Target, a leucine-rich repeat domain superfamily protein from Pentapetalae (possibly a single domain of it): MLKLRWTNLSGLVPLFLSQLTNLNFLDLSFNNLTGSITLELAKLTKLGALHLDRNKLIGTIPESFGAFIENDPDLYLSHNRLTGDIPKSLGYIKFTVIDFSRNQLTGDFSMFFWDK

Starting binder, a 117-residue nanobody (VHH): QVQLVESGGGLVQAGDSLRLSCAASGRTSSISEMGWFRQAPGKERERVASITISDGSTDYADSVKGRFTISRDNAKRTLYLQMNTLKPEDTAVYYCAAATTDLVLYWGQGTQVTVSS

Computed backbone of the complex, before any changes:
């Protein structure tokens, strides 16, 4: 596992983290990270939890996050500046908790509850 | 945060009925949608029934229409699934799920339903 919570990280989410494919826990919360979430984080398919909450991340939640189906990670992306729709690839109903609160996202989780 | 706990599963014979319960606790006032989902061995999880809290609207998978009824007791913060005329193909782990207006999705840990022929 890798915990870098409250470490004054700034700039982009480091790309090298995507190479640590055996990680089961990644916490980058409570920092000053900016820019978009790299779609390459979806290579961390063994995660049980991903914490990116409470940063300054922008852009959309990557559609590639649908690849997290192996370990059904909790996803904490709250308190950022994320925009766009919730990815339809997250229609897999295996997550224990998904928290996308306190962003600028559109849509909701109703797509999991309605026929269509 | 919200906790969801399912109960009422078990082993029954084809044609029997069961009623599942899902007790919600914690900060439940923001829940806007609730539903029942199931997963049989080797299959993907599928929606069974759902209810919108604000107006009570319901929706059902075609495979359960006319046999299953979703309902909610607002005072007890409990979601129910009445399952009538059970078939062996209804055998699965049944999960309760809730979505909040502020974009959080919660799942219960599931209850097993087994229908023998």
């Amino acid at each position: 596992m890798l915990k870098l919570r409250w470490t004054n990280l700034s700039g982009l989410v480091p790309l090298f983290l995507s190479q640590l494919t055996n990680l089961n826990f990644l916490d980058l919360s409570f920092n000053n990270l900016t820019g978009s979430i790299t779609l390459e984080l979806a290579k961390l398919t063994k995660l049980g939890a991903l914490h990116l909450d409470r940063n300054k991340l922008i852009g959309t939640i990557p559609e590639s996050f649908g690849a997290f189906i192996e370990n059904d990670p909790d996803l904490y992306l709250s308190h950022n500046r994320l925009t766009g729709d919730i990815p339809k690839s997250l229609g897999y109903i295996k997550f224990t908790v998904i928290d996308f609160s306190r962003n600028q996202l559109t849509g909701d989780f109703s797509m999991f509850f309605w026929d269509k | 945060q919200v906790q969801l706990v399912e109960s009422g599963g078990g082993l029954v014979q084809a044609g029997d009925s069961l009623r599942l319960s899902c007790a919600a606790s914690g900060r439940t006032s923001s829940i806007s949608e609730m539903g029942w989902f199931r997963q049989a061995p080797g299959k993907e999880r599928e929606r069974v029934a759902s209810i919108t809290i604000s107006d009570g609207s319901t929706d059902y998978a075609d495979s359960v229409k006319g046999r299953f009824t979703i309902s909610r007791d607002n005072a007890k913060r409990t979601l129910y699934l009445q399952m009538n005329t059970l078939k062996p193909e209804d055998t699965a782990v049944y999960y309760c799920a809730a979505a909040t207006t502020d974009l959080v999705l919660y799942w219960g840990q599931g209850t097993q339903v087994t229908v023998s022929s």

The site combines a target strand with a neighbouring aromatic patch. Binder L103 and L105 in CDR3, with framework W107, form backbone hydrogen bonds to target F100, I98 and T96, respectively. The patch comprises target F109, F112, F113 and W114, with F113 surrounded by binder E33, F37, R47, S50, A97, A99 and L105.

All structures and binding outcomes are computed, not measured. Numbering is sequential along each chain and follows no antibody scheme. Each variant is made from and compared with the baseline, the best design up to that point.

## Variant 1: D102M

Following D102M, the complex shows greatly impaired predicted binding. Binder D102, in CDR3, rests against target S101, whereas the mutant cannot be placed reliably on the target. Methionine may be a poor substitute for a short, charged side chain at this polar spot. The starting design remains the baseline.

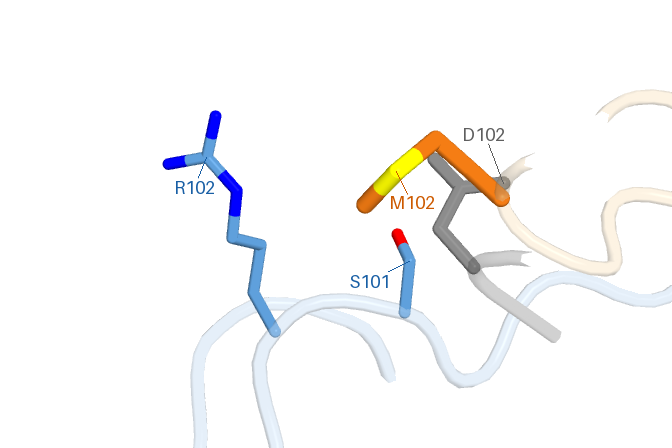
D102M beside target S101 and R102, with the old side chain in gray, the new one in orange and target residues in blue. Throughout, dashed lines are the polar contacts of just the one model drawn; the description keeps to bonds found in a majority of the models.

## Variant 2: L103G

The L103G variant is predicted to bind far worse and is discarded. Binder L103 lies against target F100, L105 and D108; with glycine, no dependable binding geometry emerges. Glycine removes the hydrophobic side chain and adds flexibility, which may undermine backbone pairing with target F100.

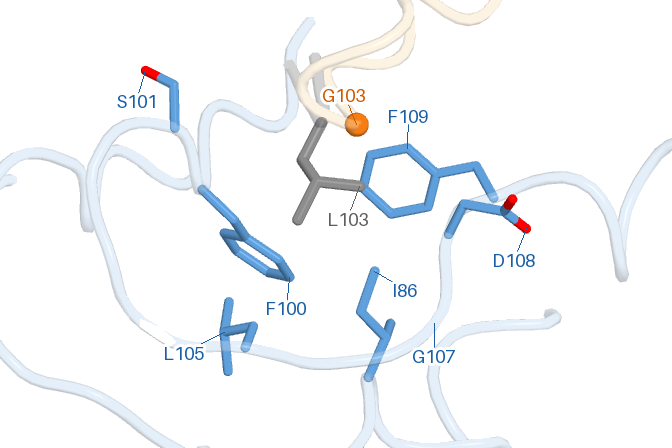
L103G overlaid on the baseline pose, near target F100, L105 and D108.

## Variant 3: S50N+L103P

With S50N+L103P present, the binder's hold is expected to loosen sharply. In the baseline, binder S50 in CDR2 hydrogen-bonds to the backbone of target F113, and binder L103 pairs with target F100. The variant's placement is uncertain. Proline lacks an amide hydrogen and could disrupt strand pairing, but its effect cannot be separated from that of S50N. Neither is kept.

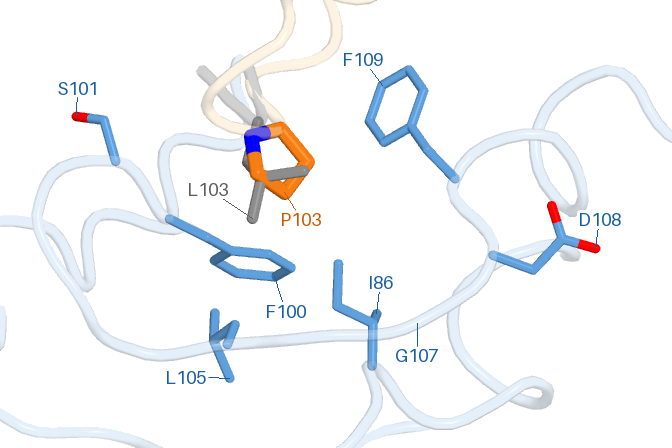
L103P with target F100, L105 and D108.

## Variant 4: E33K

Relative to the baseline, E33K is computed to be far worse and is dropped. Binder E33, in CDR1, touches target F113 and hydrogen-bonds to target W114. The lysine's contacts cannot be assigned, but a long, positively charged side chain may fit poorly beside these rings.

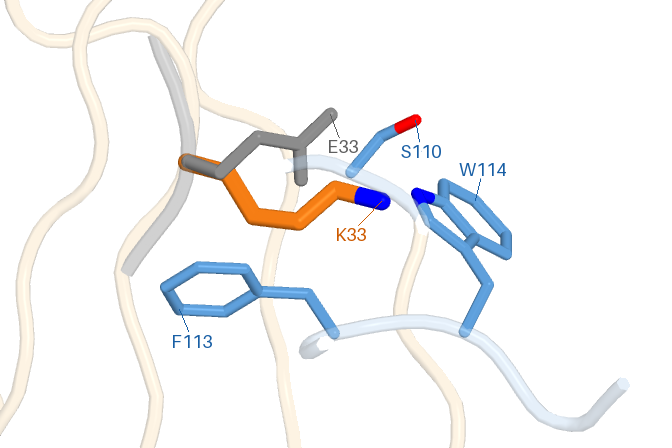
E33K overlaid on the baseline pose, near target S110, F113 and W114.

## Variant 5: V104L

With V104L, the modelled binder appears to bind much less tightly. Binder V104 contacts target D99 from within the paired stretch of CDR3, and the mutant has no well-defined bound arrangement. Valine branches at its β-carbon, which favors an extended backbone; leucine branches farther out and may support that shape less well. Valine stays.

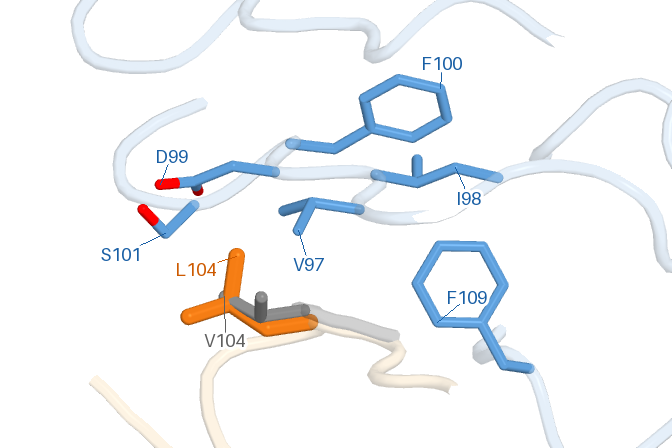
V104L overlaid on the baseline pose, near target V97, D99 and S101.

## Variant 6: A99Y+L103F

A99Y+L103F amounts to a large predicted loss for binding and is not retained. Binder A99 sits against target F109 and F113, and binder L103 against target F100. The variant yields no trustworthy pose. Added rings could crowd this already aromatic region, although either mutation might be responsible.

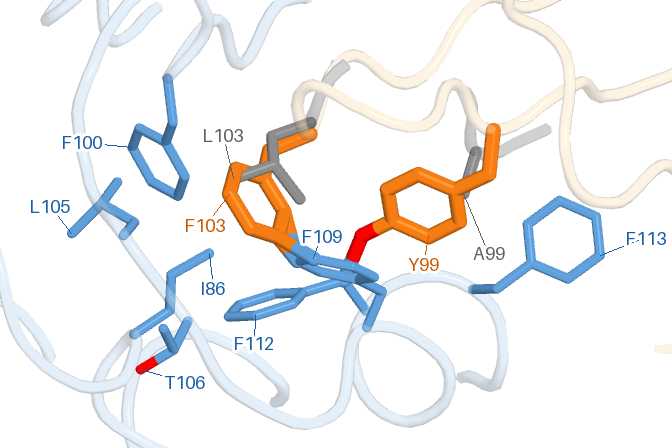
A99Y+L103F with target F100, F109, F112 and F113.

## Variant 7: V104W+L105A

Following V104W+L105A, computed binding is severely impaired. In the baseline, binder V104 meets target D99, while binder L105 reaches target I98, F109, F112 and F113. The new contacts are unresolved. Alanine probably leaves that hydrophobic cluster underfilled, and tryptophan may disturb the strand, but the effects are confounded. Both mutations are set aside.

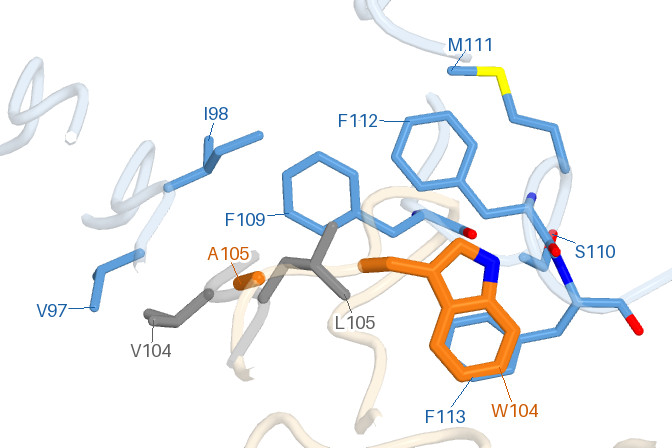
V104W+L105A overlaid on the baseline pose, near target I98, F109, F112 and F113.

## Variant 8: L103A

The L103A variant is expected to bind far worse, leaving the baseline as it is. Leucine's contacts with target F100, L105 and D108 give way to an ill-defined complex. Since alanine fares badly without glycine's flexibility, the missing hydrophobic bulk is a plausible common cause.

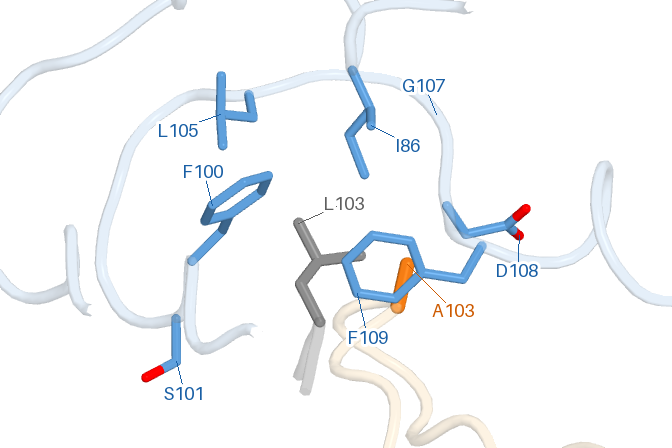
L103A overlaid on the baseline pose, near target F100, L105 and D108.

## Variant 9: T52Y+L105F

When T52Y+L105F is present, the predicted hold loosens greatly. Binder T52, in CDR2, only grazes target W114, whereas binder L105 is lodged between target I98 and the aromatic patch. Either larger side chain might obstruct the fit, and without a reliable pose the cause stays open. The pair is rejected.

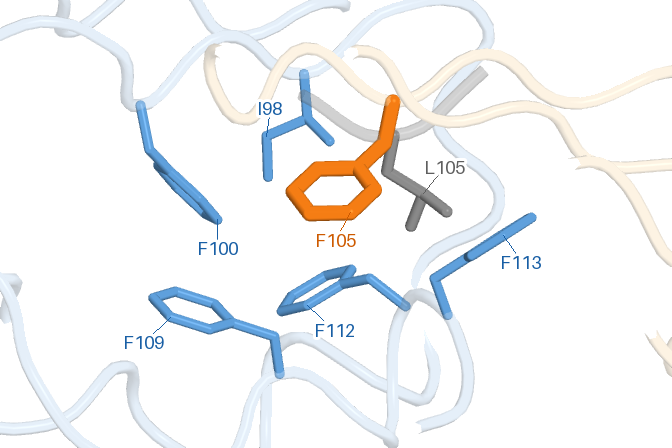
L105F with target I98, F109, F112 and F113.

## Variant 10: E33V

Against the baseline, E33V is computed to bind better. Binder V33 keeps the contact with target F113 but gives up glutamate's hydrogen bond to target W114. The backbone bond between binder W107 and target T96 also disappears. A compact, nonpolar residue may suit the aromatic patch enough to outweigh these losses, since it avoids partly burying a charge. E33V enters the baseline.

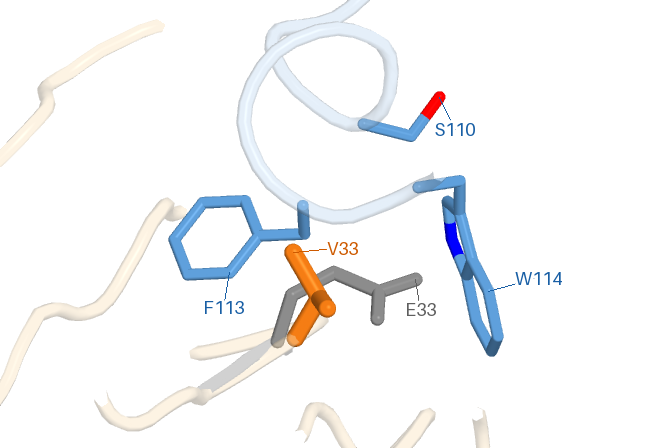
E33V with target S110, F113 and W114.

## Variant 11: V104Q

With V104Q, the binder is modelled as binding much less tightly, and the mutation is dropped. Valine's contact with target D99 has no dependable counterpart in the variant. Glutamine could in principle hydrogen-bond to aspartate, but like leucine it lacks β-branching, suggesting that backbone shape matters more here.

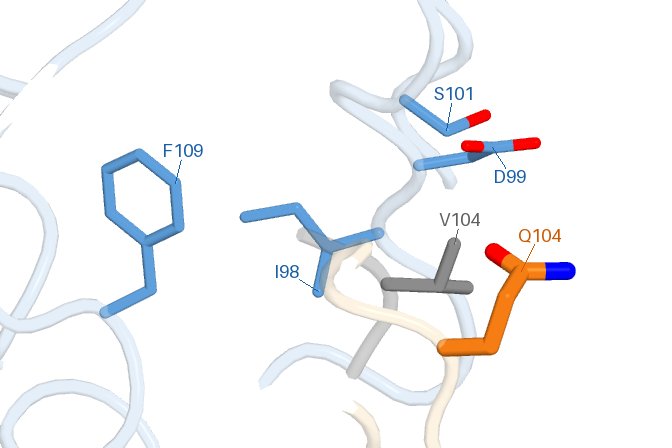
V104Q with target I98, D99 and S101.

## Variant 12: L103V

The L103V variant is predicted to bind far worse than the E33V baseline, which stands. Here binder L103 contacts target F109 as well as F100, L105 and D108. Valine is shorter but still hydrophobic. The variant cannot be positioned with confidence, so contacts do not explain the size of the loss.

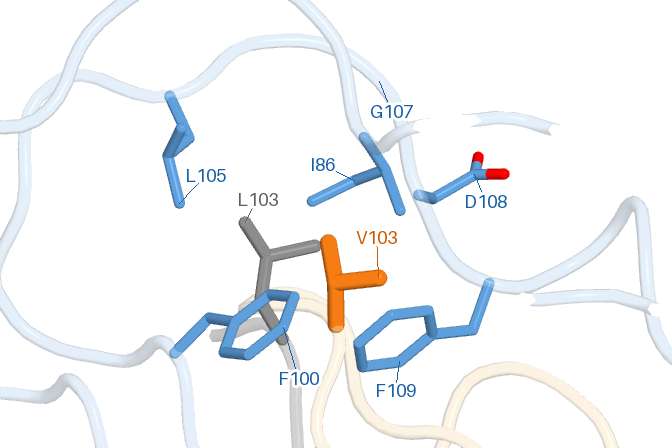
L103V overlaid on the baseline pose, near target F100, L105, D108 and F109.

## Variant 13: L105F

With L105F in place, the hold on the target is expected to weaken drastically. Binder L105 fits among target I98, F109, F112 and F113, while phenylalanine gives no convincing bound structure. The loss now occurs without T52Y, suggesting that a rigid, larger ring is a poor match for this space. Leucine is retained.

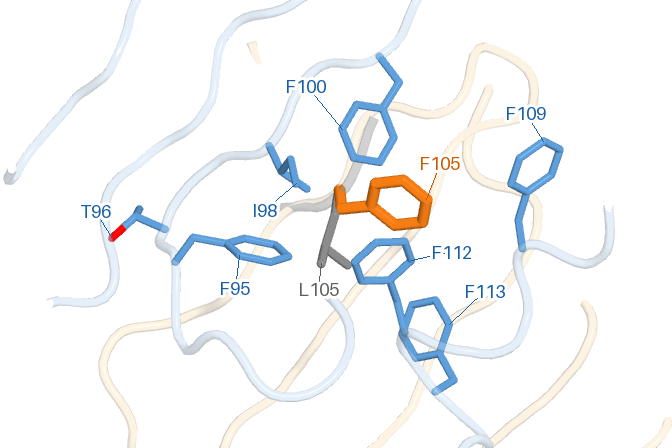
L105F with target F95, I98, F109, F112 and F113.

## Variant 14: T52D+V104I

Compared with the baseline, T52D+V104I gives better predicted binding, and both mutations are carried forward. Binder D52 rests against target W114, which threonine only brushes, and binder I104 preserves the contact with target D99. Binder V33 and S50 also gain contact with W114, and binder Y95 with target K94, while binder D102 leaves target S101.

Isoleucine adds bulk while retaining β-branching, and the closer fit around W114 may help. Neither mutation is tested alone, so neither can take the credit.

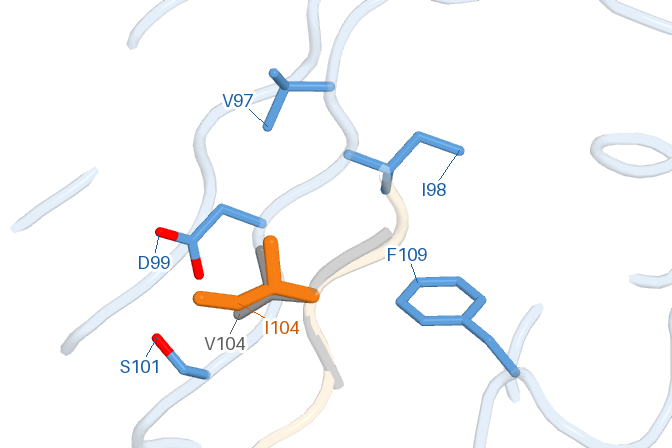
V104I with target V97, D99 and S101.

## Variant 15: L103V

With L103V on this baseline, the modelled binder appears to bind more tightly, and the mutation is adopted. Binder V103 keeps the backbone bond to target F100 and contacts with F100 and D108, exchanging target L105 for F109. Binder I104 gains target S101, while binder L105 loses target F112.

The same mutation is strongly unfavorable in variant 12, so its effect depends on T52D+V104I. Adjacent β-branched residues V103 and I104 may settle the strand differently, although the contacts do not establish this.

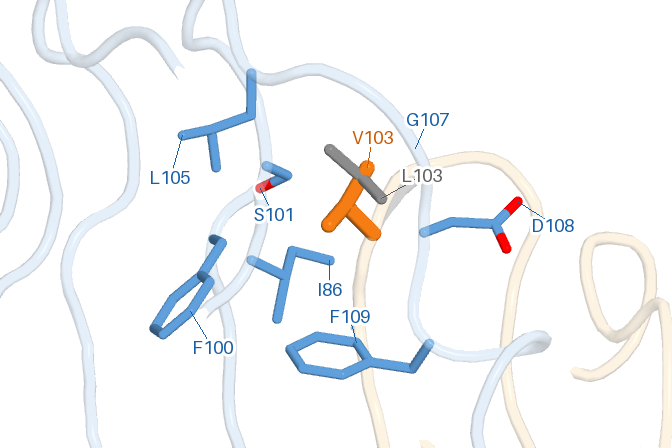
L103V with target F100, S101, D108 and F109.

## Variant 16: D55S

D55S is essentially neutral for predicted binding and is not carried forward. Neither aspartate nor serine at this binder CDR2 position makes a persistent contact with the target, which probably explains why removing the charge matters little.

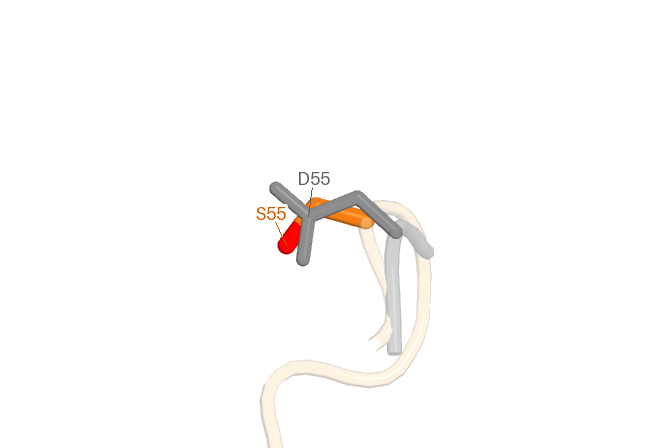
D55S, with no target residue near enough to be drawn.

## Variant 17: G35A

Following G35A, the complex shows impaired computed binding. Binder G35, in CDR1, hardly reaches target F113, whereas alanine contacts it directly. Binder A99 gains target S110, but binder E44 loses target Y92. The added methyl group may shift how the binder sits around F113, so a new contact need not be a benefit. Glycine stays.

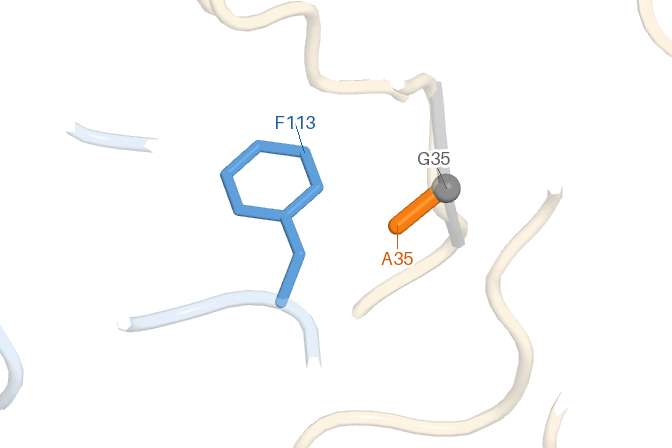
G35A with target F113.

## Variant 18: V103Y

The V103Y variant is predicted to bind far worse and is discarded. Binder Y103 retains the backbone bond to target F100 and contacts with F100 and D108. It also reaches target I86, L105, T106 and G107, hydrogen-bonding to the backbones of L105 and G107, but loses target F109. These broader contacts do not explain the loss; accommodating a large ring may cost more than they return.

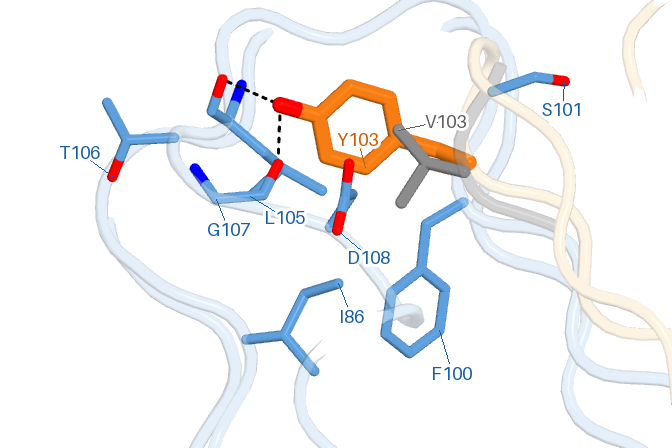
V103Y with target I86, F100, L105, T106 and G107.

## Resulting design and target preferences

The best design is variant 15, carrying E33V+T52D+L103V+V104I: QVQLVESGGGLVQAGDSLRLSCAASGRTSSISVMGWFRQAPGKERERVASIDISDGSTDYADSVKGRFTISRDNAKRTLYLQMNTLKPEDTAVYYCAAATTDVILYWGQGTQVTVSS

Its predicted binding is far better than that of the starting design, and its interface is modelled with moderate confidence.

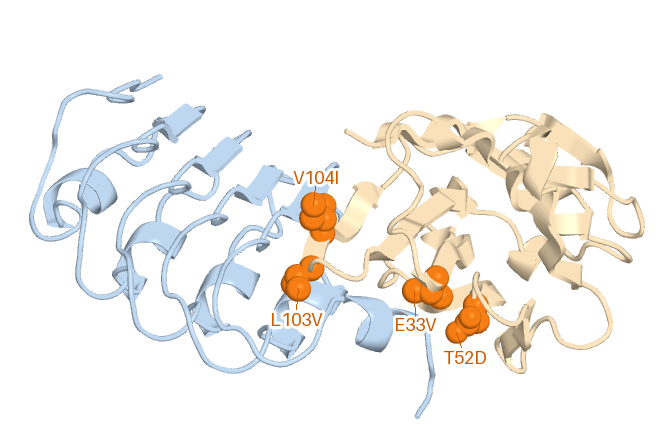
The whole final complex, with the target in pale blue, the binder in pale orange and side chains that differ from the start as orange spheres.

The predictions favor an extended binder segment in which positions 103, 105 and 107 pair with the backbone of target F100, I98 and T96. Binder position 103 suits a medium aliphatic side chain: leucine, or valine once T52D+V104I is present. Position 104 suits β-branched valine or isoleucine, and position 105 suits leucine directed toward target I98, F109 and F113.

Around target F113 and W114, the favored binder has compact, nonpolar V33, glycine at 35, alanine at 99 and aspartate at 52, the last supported only together with I104. Binder F37, R47, S50 and A97 complete the enclosure of F113. Binder R45 hydrogen-bonds to the backbone of target G91 and I93, and binder R47 forms a salt bridge with target D115, although neither arginine is tested by mutation.

The predictions disfavor binder glycine, alanine or tyrosine at 103, leucine or glutamine at 104, phenylalanine at 105, methionine at 102, lysine at 33 and alanine at 35. Overall, they favor modest, closely fitting side chains that preserve strand pairing over large rings that add contacts.